# Tuning a minibinder against a PqqA binding protein

The starting design is an 81-residue minibinder that lays two helices and their connecting loop against the PqqA binding protein of Pseudomonas entomophila.

Target sequence: MSFDRQQVPAWRPGYRFQYEPAQKGHVLLYPEGMIKLNDSAGLIGGLIDGQRSVAAIIDELQQQFPGVPEVADDIEQFMEVARAEHWITLA

Starting design: SSKKEEAEELWERIQEKAKEIAKELLKEGQSIDDVLDLIQKYLDFQAEYIEEILEGEEEVEMDVEKTLKEIEEILKELEAQ

Predicted complex (target, then binder):
């Protein structure tokens, strides 16, 4: 089954993505707590703006990491997990 | 109104969660100052979210500064033990 890359991710209301220097990484703040994001999730999450499609995010990260073949799959997996966990909407 | 009651309950849960987060971060070895900085950002953001839910039609008492002082005291007591 193919992923629809024209979808546009956005953080759900009450969720805030931000970098925390003391954590040396990105966190996601929400009413039920805080999630520490690994480096991959931080890079992907930093491109979620409610306007950029998944395809555009893939293109940008493939340009930053040429020769890494799993970038697109990693991004799609992140989006599916984030949607299932109710961090984002995909429209 | 039920919208105000829901917001008051949510604010209460957010404060309880903030205390849990603060204790966890202190246990991980972060300084009290660093923990309070993050908790302030958390509380400020969640208070803004609740204000958006209320759409300016009702007021809920959300005293971030009071909650931060409570958390600071908890952390100081834990650090002293």

All structures and changes in binding described here are computed, not measured.

On helix 1, binder I14, K17 and I21 cover target residues P31 to M34, and binder E28 forms a salt bridge with target K36. In the binder's loop, Q30 hydrogen-bonds to target Q23.

On helix 2, binder D34 rests on target A22, and binder L38 on target E20 and M34. Target E20 pairs with binder K41 but also lies near the like-charged binder D37. Further along, binder Y42, F45, Q46 and Y49 together cover target P13 to R16 and L29 to P31.

Each trial makes replacements in the incumbent, the best design so far. Residues belong to the binder unless marked as the target's.

## Trial 1: E28Q/F45Y

Problem: Is E28Q/F45Y a good idea or a bad idea for binding?

Solution: A bad idea; predicted binding drops sharply. E28Q removes the charge that pairs with target K36, while F45Y adds a hydroxyl to the ring lying on target G14, Y15 and R16. The variant cannot be placed reliably, and neither replacement can be blamed alone.

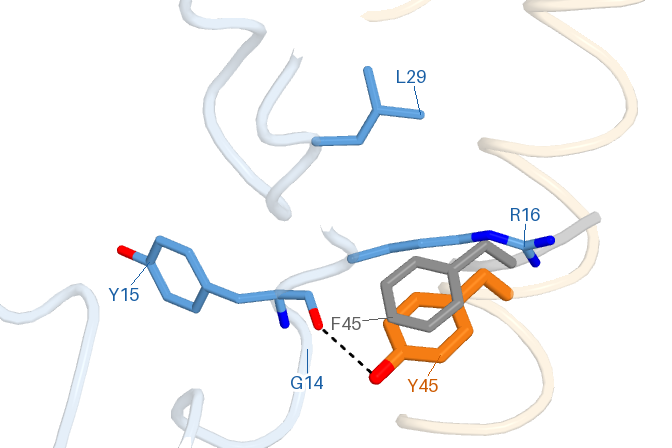
F45Y beside target G14, Y15, R16 and L29, with the old side chain gray, the new one orange and target residues blue. These views use one predicted model apiece and draw its polar contacts as dashes; the description keeps to bonds found in a majority of the models.

## Trial 2: I21V/Q46T

Problem: Could I21V/Q46T weaken the interaction with the target?

Solution: Unlikely; it is predicted to stay similar. The smaller V21 leaves target G33 and only grazes target M34. T46 keeps contact with target P31 but lacks glutamine's hydrogen bond to the target G14 backbone. Y42 and Y49 also lose contacts, perhaps offset by L10 and R13 settling against target E32. The starting design stays.

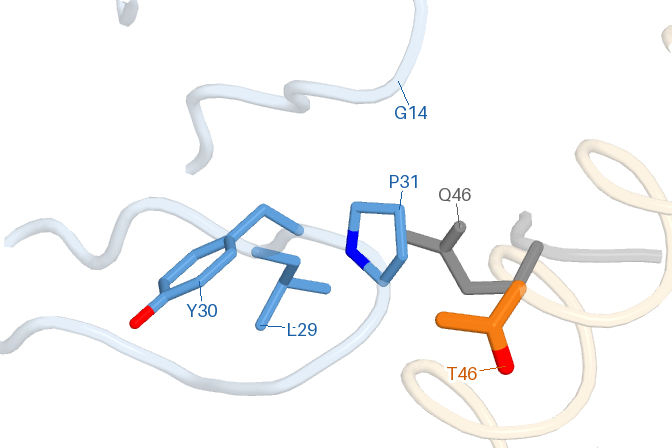
Q46T beside target G14, L29, Y30 and P31.

## Trial 3: K17R/Q46M

Problem: What outcome do you predict for complex formation with K17R/Q46M?

Solution: Complex formation is predicted to be favoured, and this becomes the incumbent. R17 still lies against target E32 and G33, adding a hydrogen bond to the former's backbone. M46 trades the bond to target G14 for packing across target Y30 and P31. A flexible nonpolar chain plausibly suits those two rings, though this trial cannot divide the credit.

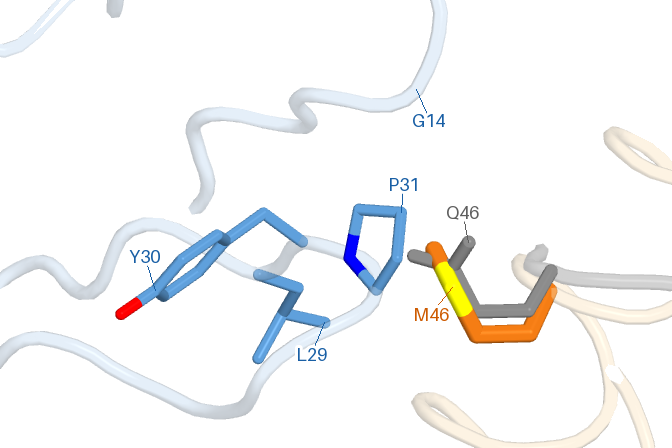
Q46M beside target G14, L29, Y30 and P31.

## Trial 4: I14Y/M46W

Problem: What impact does I14Y/M46W have on binding strength?

Solution: Predicted binding strength falls greatly. In the incumbent, I14 touches target P31, and M46 touches target Y30 and P31. Two bulky aromatics may crowd this target loop, but the model finds no dependable arrangement in which to check that.

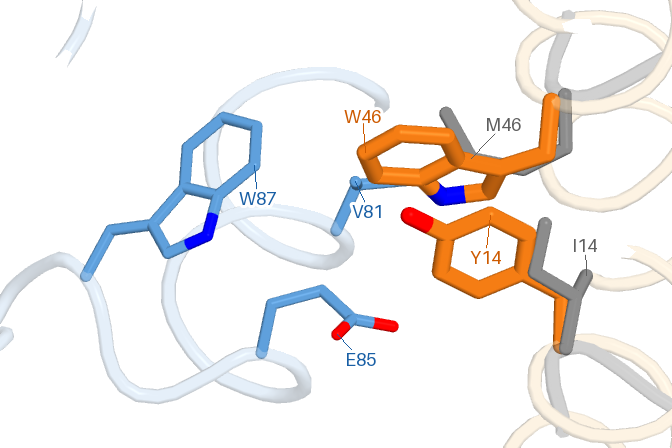
M46W and I14Y, with the old binder laid onto the new pose, near target V81, E85 and W87.

## Trial 5: Q30A/K41H

Problem: Is Q30A/K41H a gain-of-affinity change?

Solution: No, predicted affinity is about the same. A30 gives up the hydrogen bond to target Q23 and rests on target A22. H41 replaces the salt bridge to target E20 with hydrogen bonds and packing to target Q18 and E20. Elsewhere, new packing appears while R17 loses its backbone bond, so gains and losses may cancel.

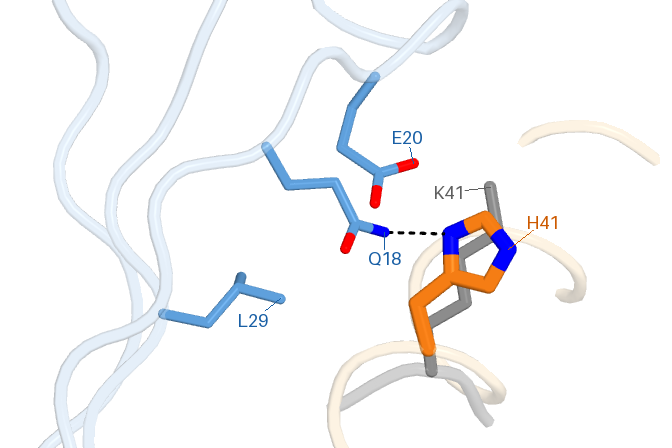
K41H beside target Q18, E20 and L29.

## Trial 6: K41T/Y42L

Problem: K41T/Y42L: good idea or bad idea for binding?

Solution: Bad idea; computed binding is far poorer, with no trustworthy placement. Threonine cannot reproduce the salt bridge from K41 to target E20. Leucine lacks the ring and hydroxyl of Y42, which lies on target L29 and G33 and hydrogen-bonds to the backbone of target Y30 and P31. Either loss could be responsible.

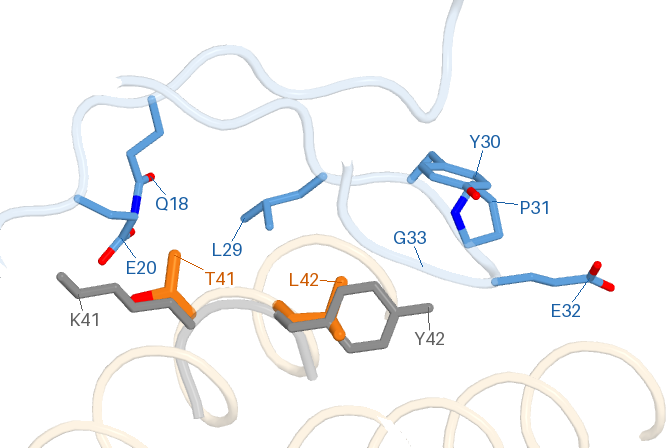
Y42L and K41T beside target Q18, E20 and L29 to G33.

## Trial 7: M46Q

Problem: Could M46Q weaken the interaction?

Solution: Yes, it is predicted to weaken it greatly. The binder's position becomes uncertain, suggesting that methionine's packing against target Y30 and P31 matters. Yet this variant differs from the starting design only by K17R, so glutamine alone does not explain the uncertain placement.

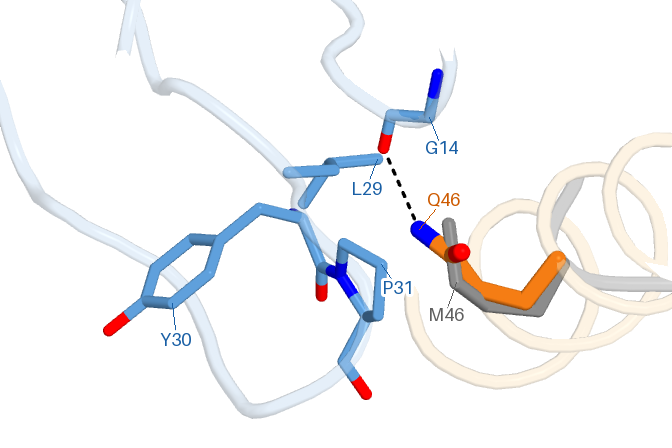
M46Q beside target G14, L29, Y30 and P31.

## Trial 8: F45V

Problem: How do you expect F45V to affect complex formation?

Solution: It is predicted to leave complex formation essentially unaffected. V45, on helix 2, keeps contact with target R16 but no longer reaches target G14 or Y15. A new salt bridge from E48 to target R16, with extra packing by L10 and M46, may compensate for the missing ring.

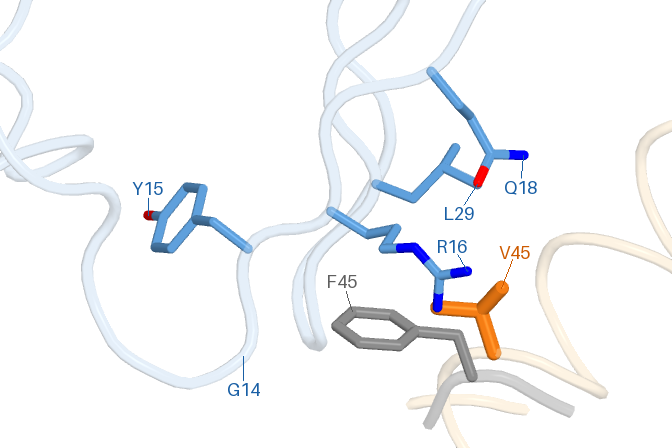
F45V beside target G14, Y15, R16, Q18 and L29.

## Trial 9: F45W

Problem: What does F45W do to binding strength?

Solution: Modelled binding strength holds steady. W45 still covers target Y15 and R16, and hydrogen-bonds to the backbone of target G14, where phenylalanine only packs. R13 also gains a salt bridge with target E32. There seems to be room for a larger ring, but no net benefit, so F45 stays.

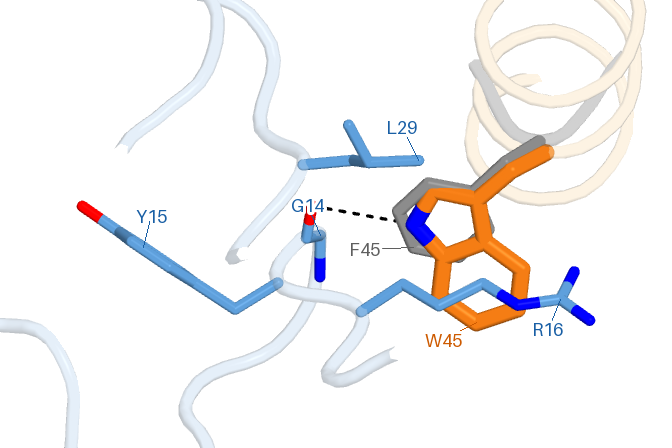
F45W beside target G14, Y15, R16 and L29.

## Trial 10: Q30N

Problem: Is Q30N a gain-of-affinity replacement?

Solution: Yes, predicted affinity improves, and the incumbent now carries K17R/Q30N/Q46M. Both amides hydrogen-bond from the binder's loop to target Q23, so the contacts do not explain the gain. Asparagine is one methylene shorter and may give up less freedom in making the same bond.

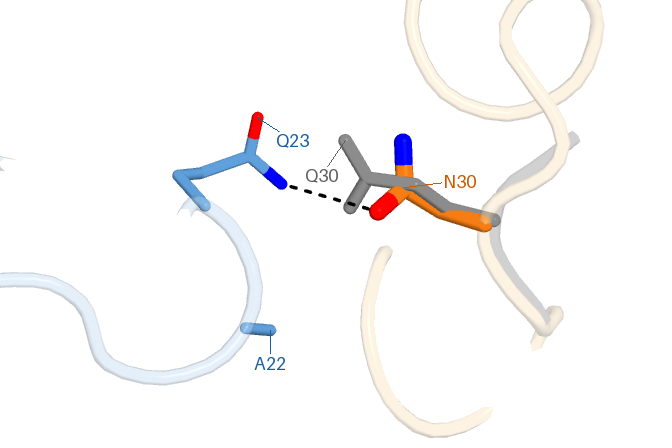
Q30N beside target A22 and Q23.

## Trial 11: L25S

Problem: Is L25S a good or a bad idea for binding?

Solution: A bad one; predicted binding falls steeply. L25, on helix 1, sits against target M34, whereas the small, polar serine only brushes target Q23. The contacts of I21 with target M34, N30 with target Q23 and D34 with target A22 also disappear. Leucine probably supports this whole end of the interface.

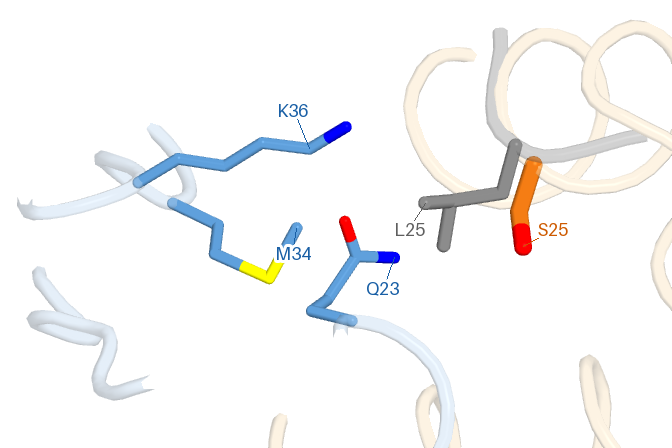
L25S beside target Q23, M34 and K36.

## Trial 12: F45T

Problem: Could F45T weaken the interaction with the target?

Solution: Yes, a weaker interaction is expected. T45 retains target R16 but loses target G14 and Y15. Valine, of similar size, does the same without penalty in an earlier incumbent. The difference may lie in threonine's polar hydroxyl, or in the absence of the E48 salt bridge that accompanies valine.

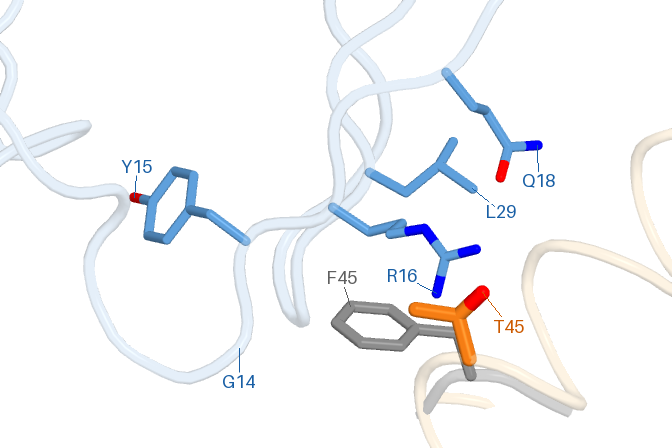
F45T beside target G14, Y15, R16, Q18 and L29.

## Trial 13: I39V/F45W

Problem: What is your prediction for complex formation with I39V/F45W?

Solution: It is predicted to be largely unaffected. Position 39, on helix 2, has no lasting target contact with either side chain. W45 preserves the packing against target G14, Y15 and R16 and again adds a backbone hydrogen bond to target G14, without displacing the incumbent.

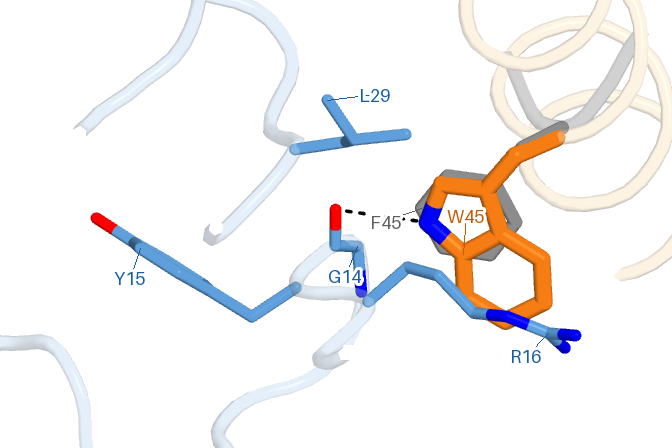
F45W with target G14, Y15, R16 and L29.

## Trial 14: I21Q/Q40E

Problem: How does I21Q/Q40E affect binding strength?

Solution: Computed binding strength decreases. Q21 keeps isoleucine's contacts with target G33 and M34 and even hydrogen-bonds to the latter's backbone. Burying a polar amide may cost more than that bond repays. Position 40 makes no consistent target contact before or after, but its new negative charge could also contribute.

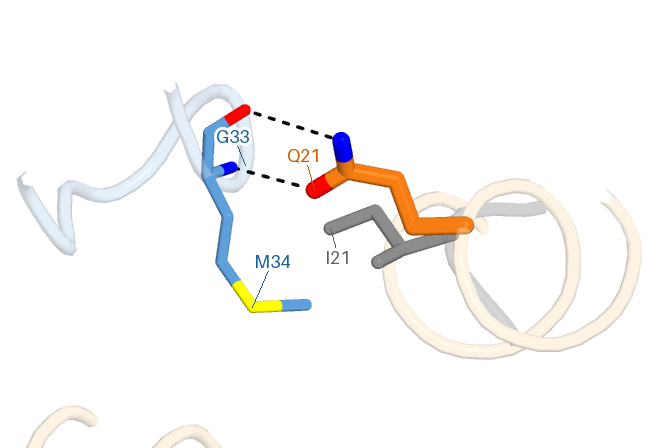
I21Q beside target G33 and M34.

## Trial 15: N30Q/M46W

Problem: Does N30Q/M46W bring a gain in affinity?

Solution: No, predicted affinity is much lower. The incumbent's N30 bonds to target Q23 and its M46 meets target Y30 and P31, but the variant has no reliable binding mode. Since it differs from the trial 3 design only by M46W, tryptophan is the likely cause, perhaps through its rigid bulk.

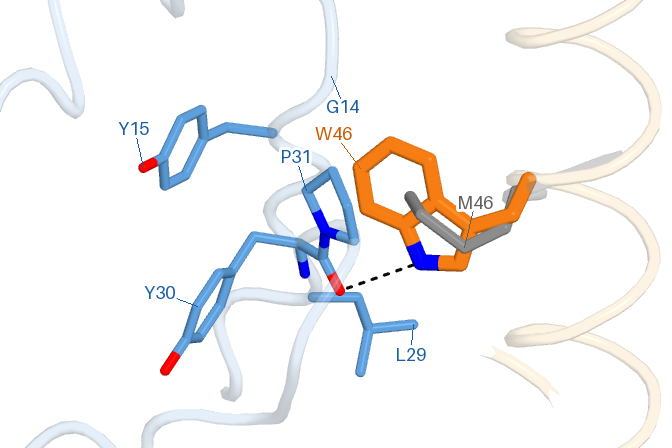
M46W beside target G14, Y15, L29, Y30 and P31.

## Trial 16: E28K

Problem: How about E28K: good idea or bad idea for binding?

Solution: Bad idea; modelled binding drops. The salt bridge from helix 1 to target K36 disappears, and K28 finds no stable partner on the target. Swapping a negative side chain for a positive one near a lysine probably turns attraction into repulsion.

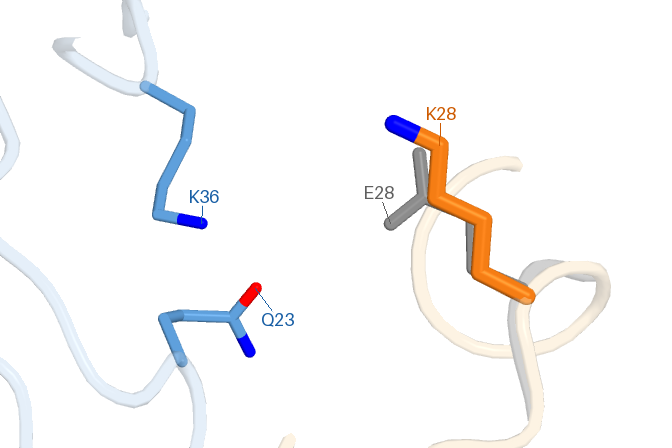
E28K beside target Q23 and K36.

## Trial 17: E12K/N30L

Problem: Might E12K/N30L weaken the interaction?

Solution: Yes, it is predicted to weaken it. L30 cannot hydrogen-bond to target Q23 and leans on target A22 instead. E28 loses its salt bridge with target K36, although E48 gains one with target R16. Position 12 has no persistent target contact either way, making the loop replacement the likelier cause, though it is not tested alone.

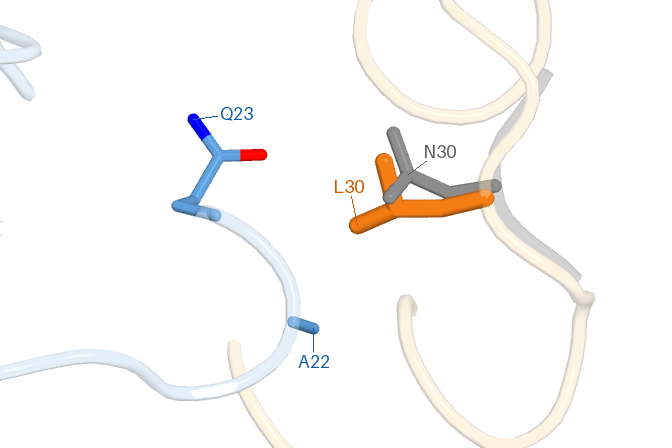
N30L beside target A22 and Q23.

## Trial 18: R17K

Problem: What outcome do you predict for complex formation with R17K?

Solution: Complex formation is predicted to be favoured, and this becomes the incumbent. K17 gives up arginine's hydrogen bond to the target E32 backbone but lies against both target E32 and G33, where R17 touches only the first. The slimmer lysine may fit this loop better. This also suggests that Q46M supplies the gain in trial 3.

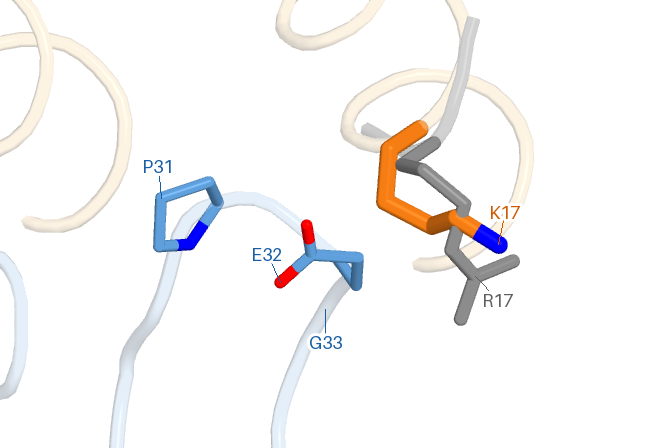
R17K beside target P31, E32 and G33.

## The final design: Q30N/Q46M

The best design comes from trial 18. With K17 restored, it differs from the start only by Q30N/Q46M. It is predicted to bind far better, and its interface is modelled with confidence.

Final sequence: SSKKEEAEELWERIQEKAKEIAKELLKEGNSIDDVLDLIQKYLDFMAEYIEEILEGEEEVEMDVEKTLKEIEEILKELEAQ

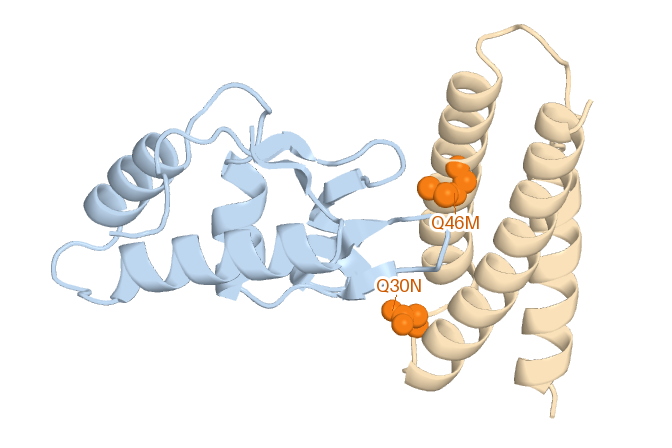
The whole final complex, with the target pale blue, the binder pale orange and side chains that differ from the start as orange spheres.

## What this target wants from a binder

The predictions favour flexible, nonpolar methionine at binder position 46, against target Y30 and P31, and a short amide at position 30, bonded to target Q23. They prefer lysine to arginine at 17, hydrophobic I21 and L25 around target M34, and a negative charge at 28 opposite target K36.

The favoured design also keeps K41 paired with target E20 and Y42 bonded to the target backbone, though neither is tested alone. L38 and Y49 supply further packing and are never varied. Position 45 accepts phenylalanine, valine or tryptophan, so nonpolar character seems to matter more there than size.

The predictions argue against tryptophan or glutamine in place of M46, serine at 25, threonine at 45 and lysine at 28. Evidence against glutamine at 21, leucine at 30, E28Q/F45Y and K41T/Y42L comes only from paired replacements. Overall, they favour preserving nonpolar packing and existing polar partners, since an extra hydrogen bond alone does not reliably improve predicted binding.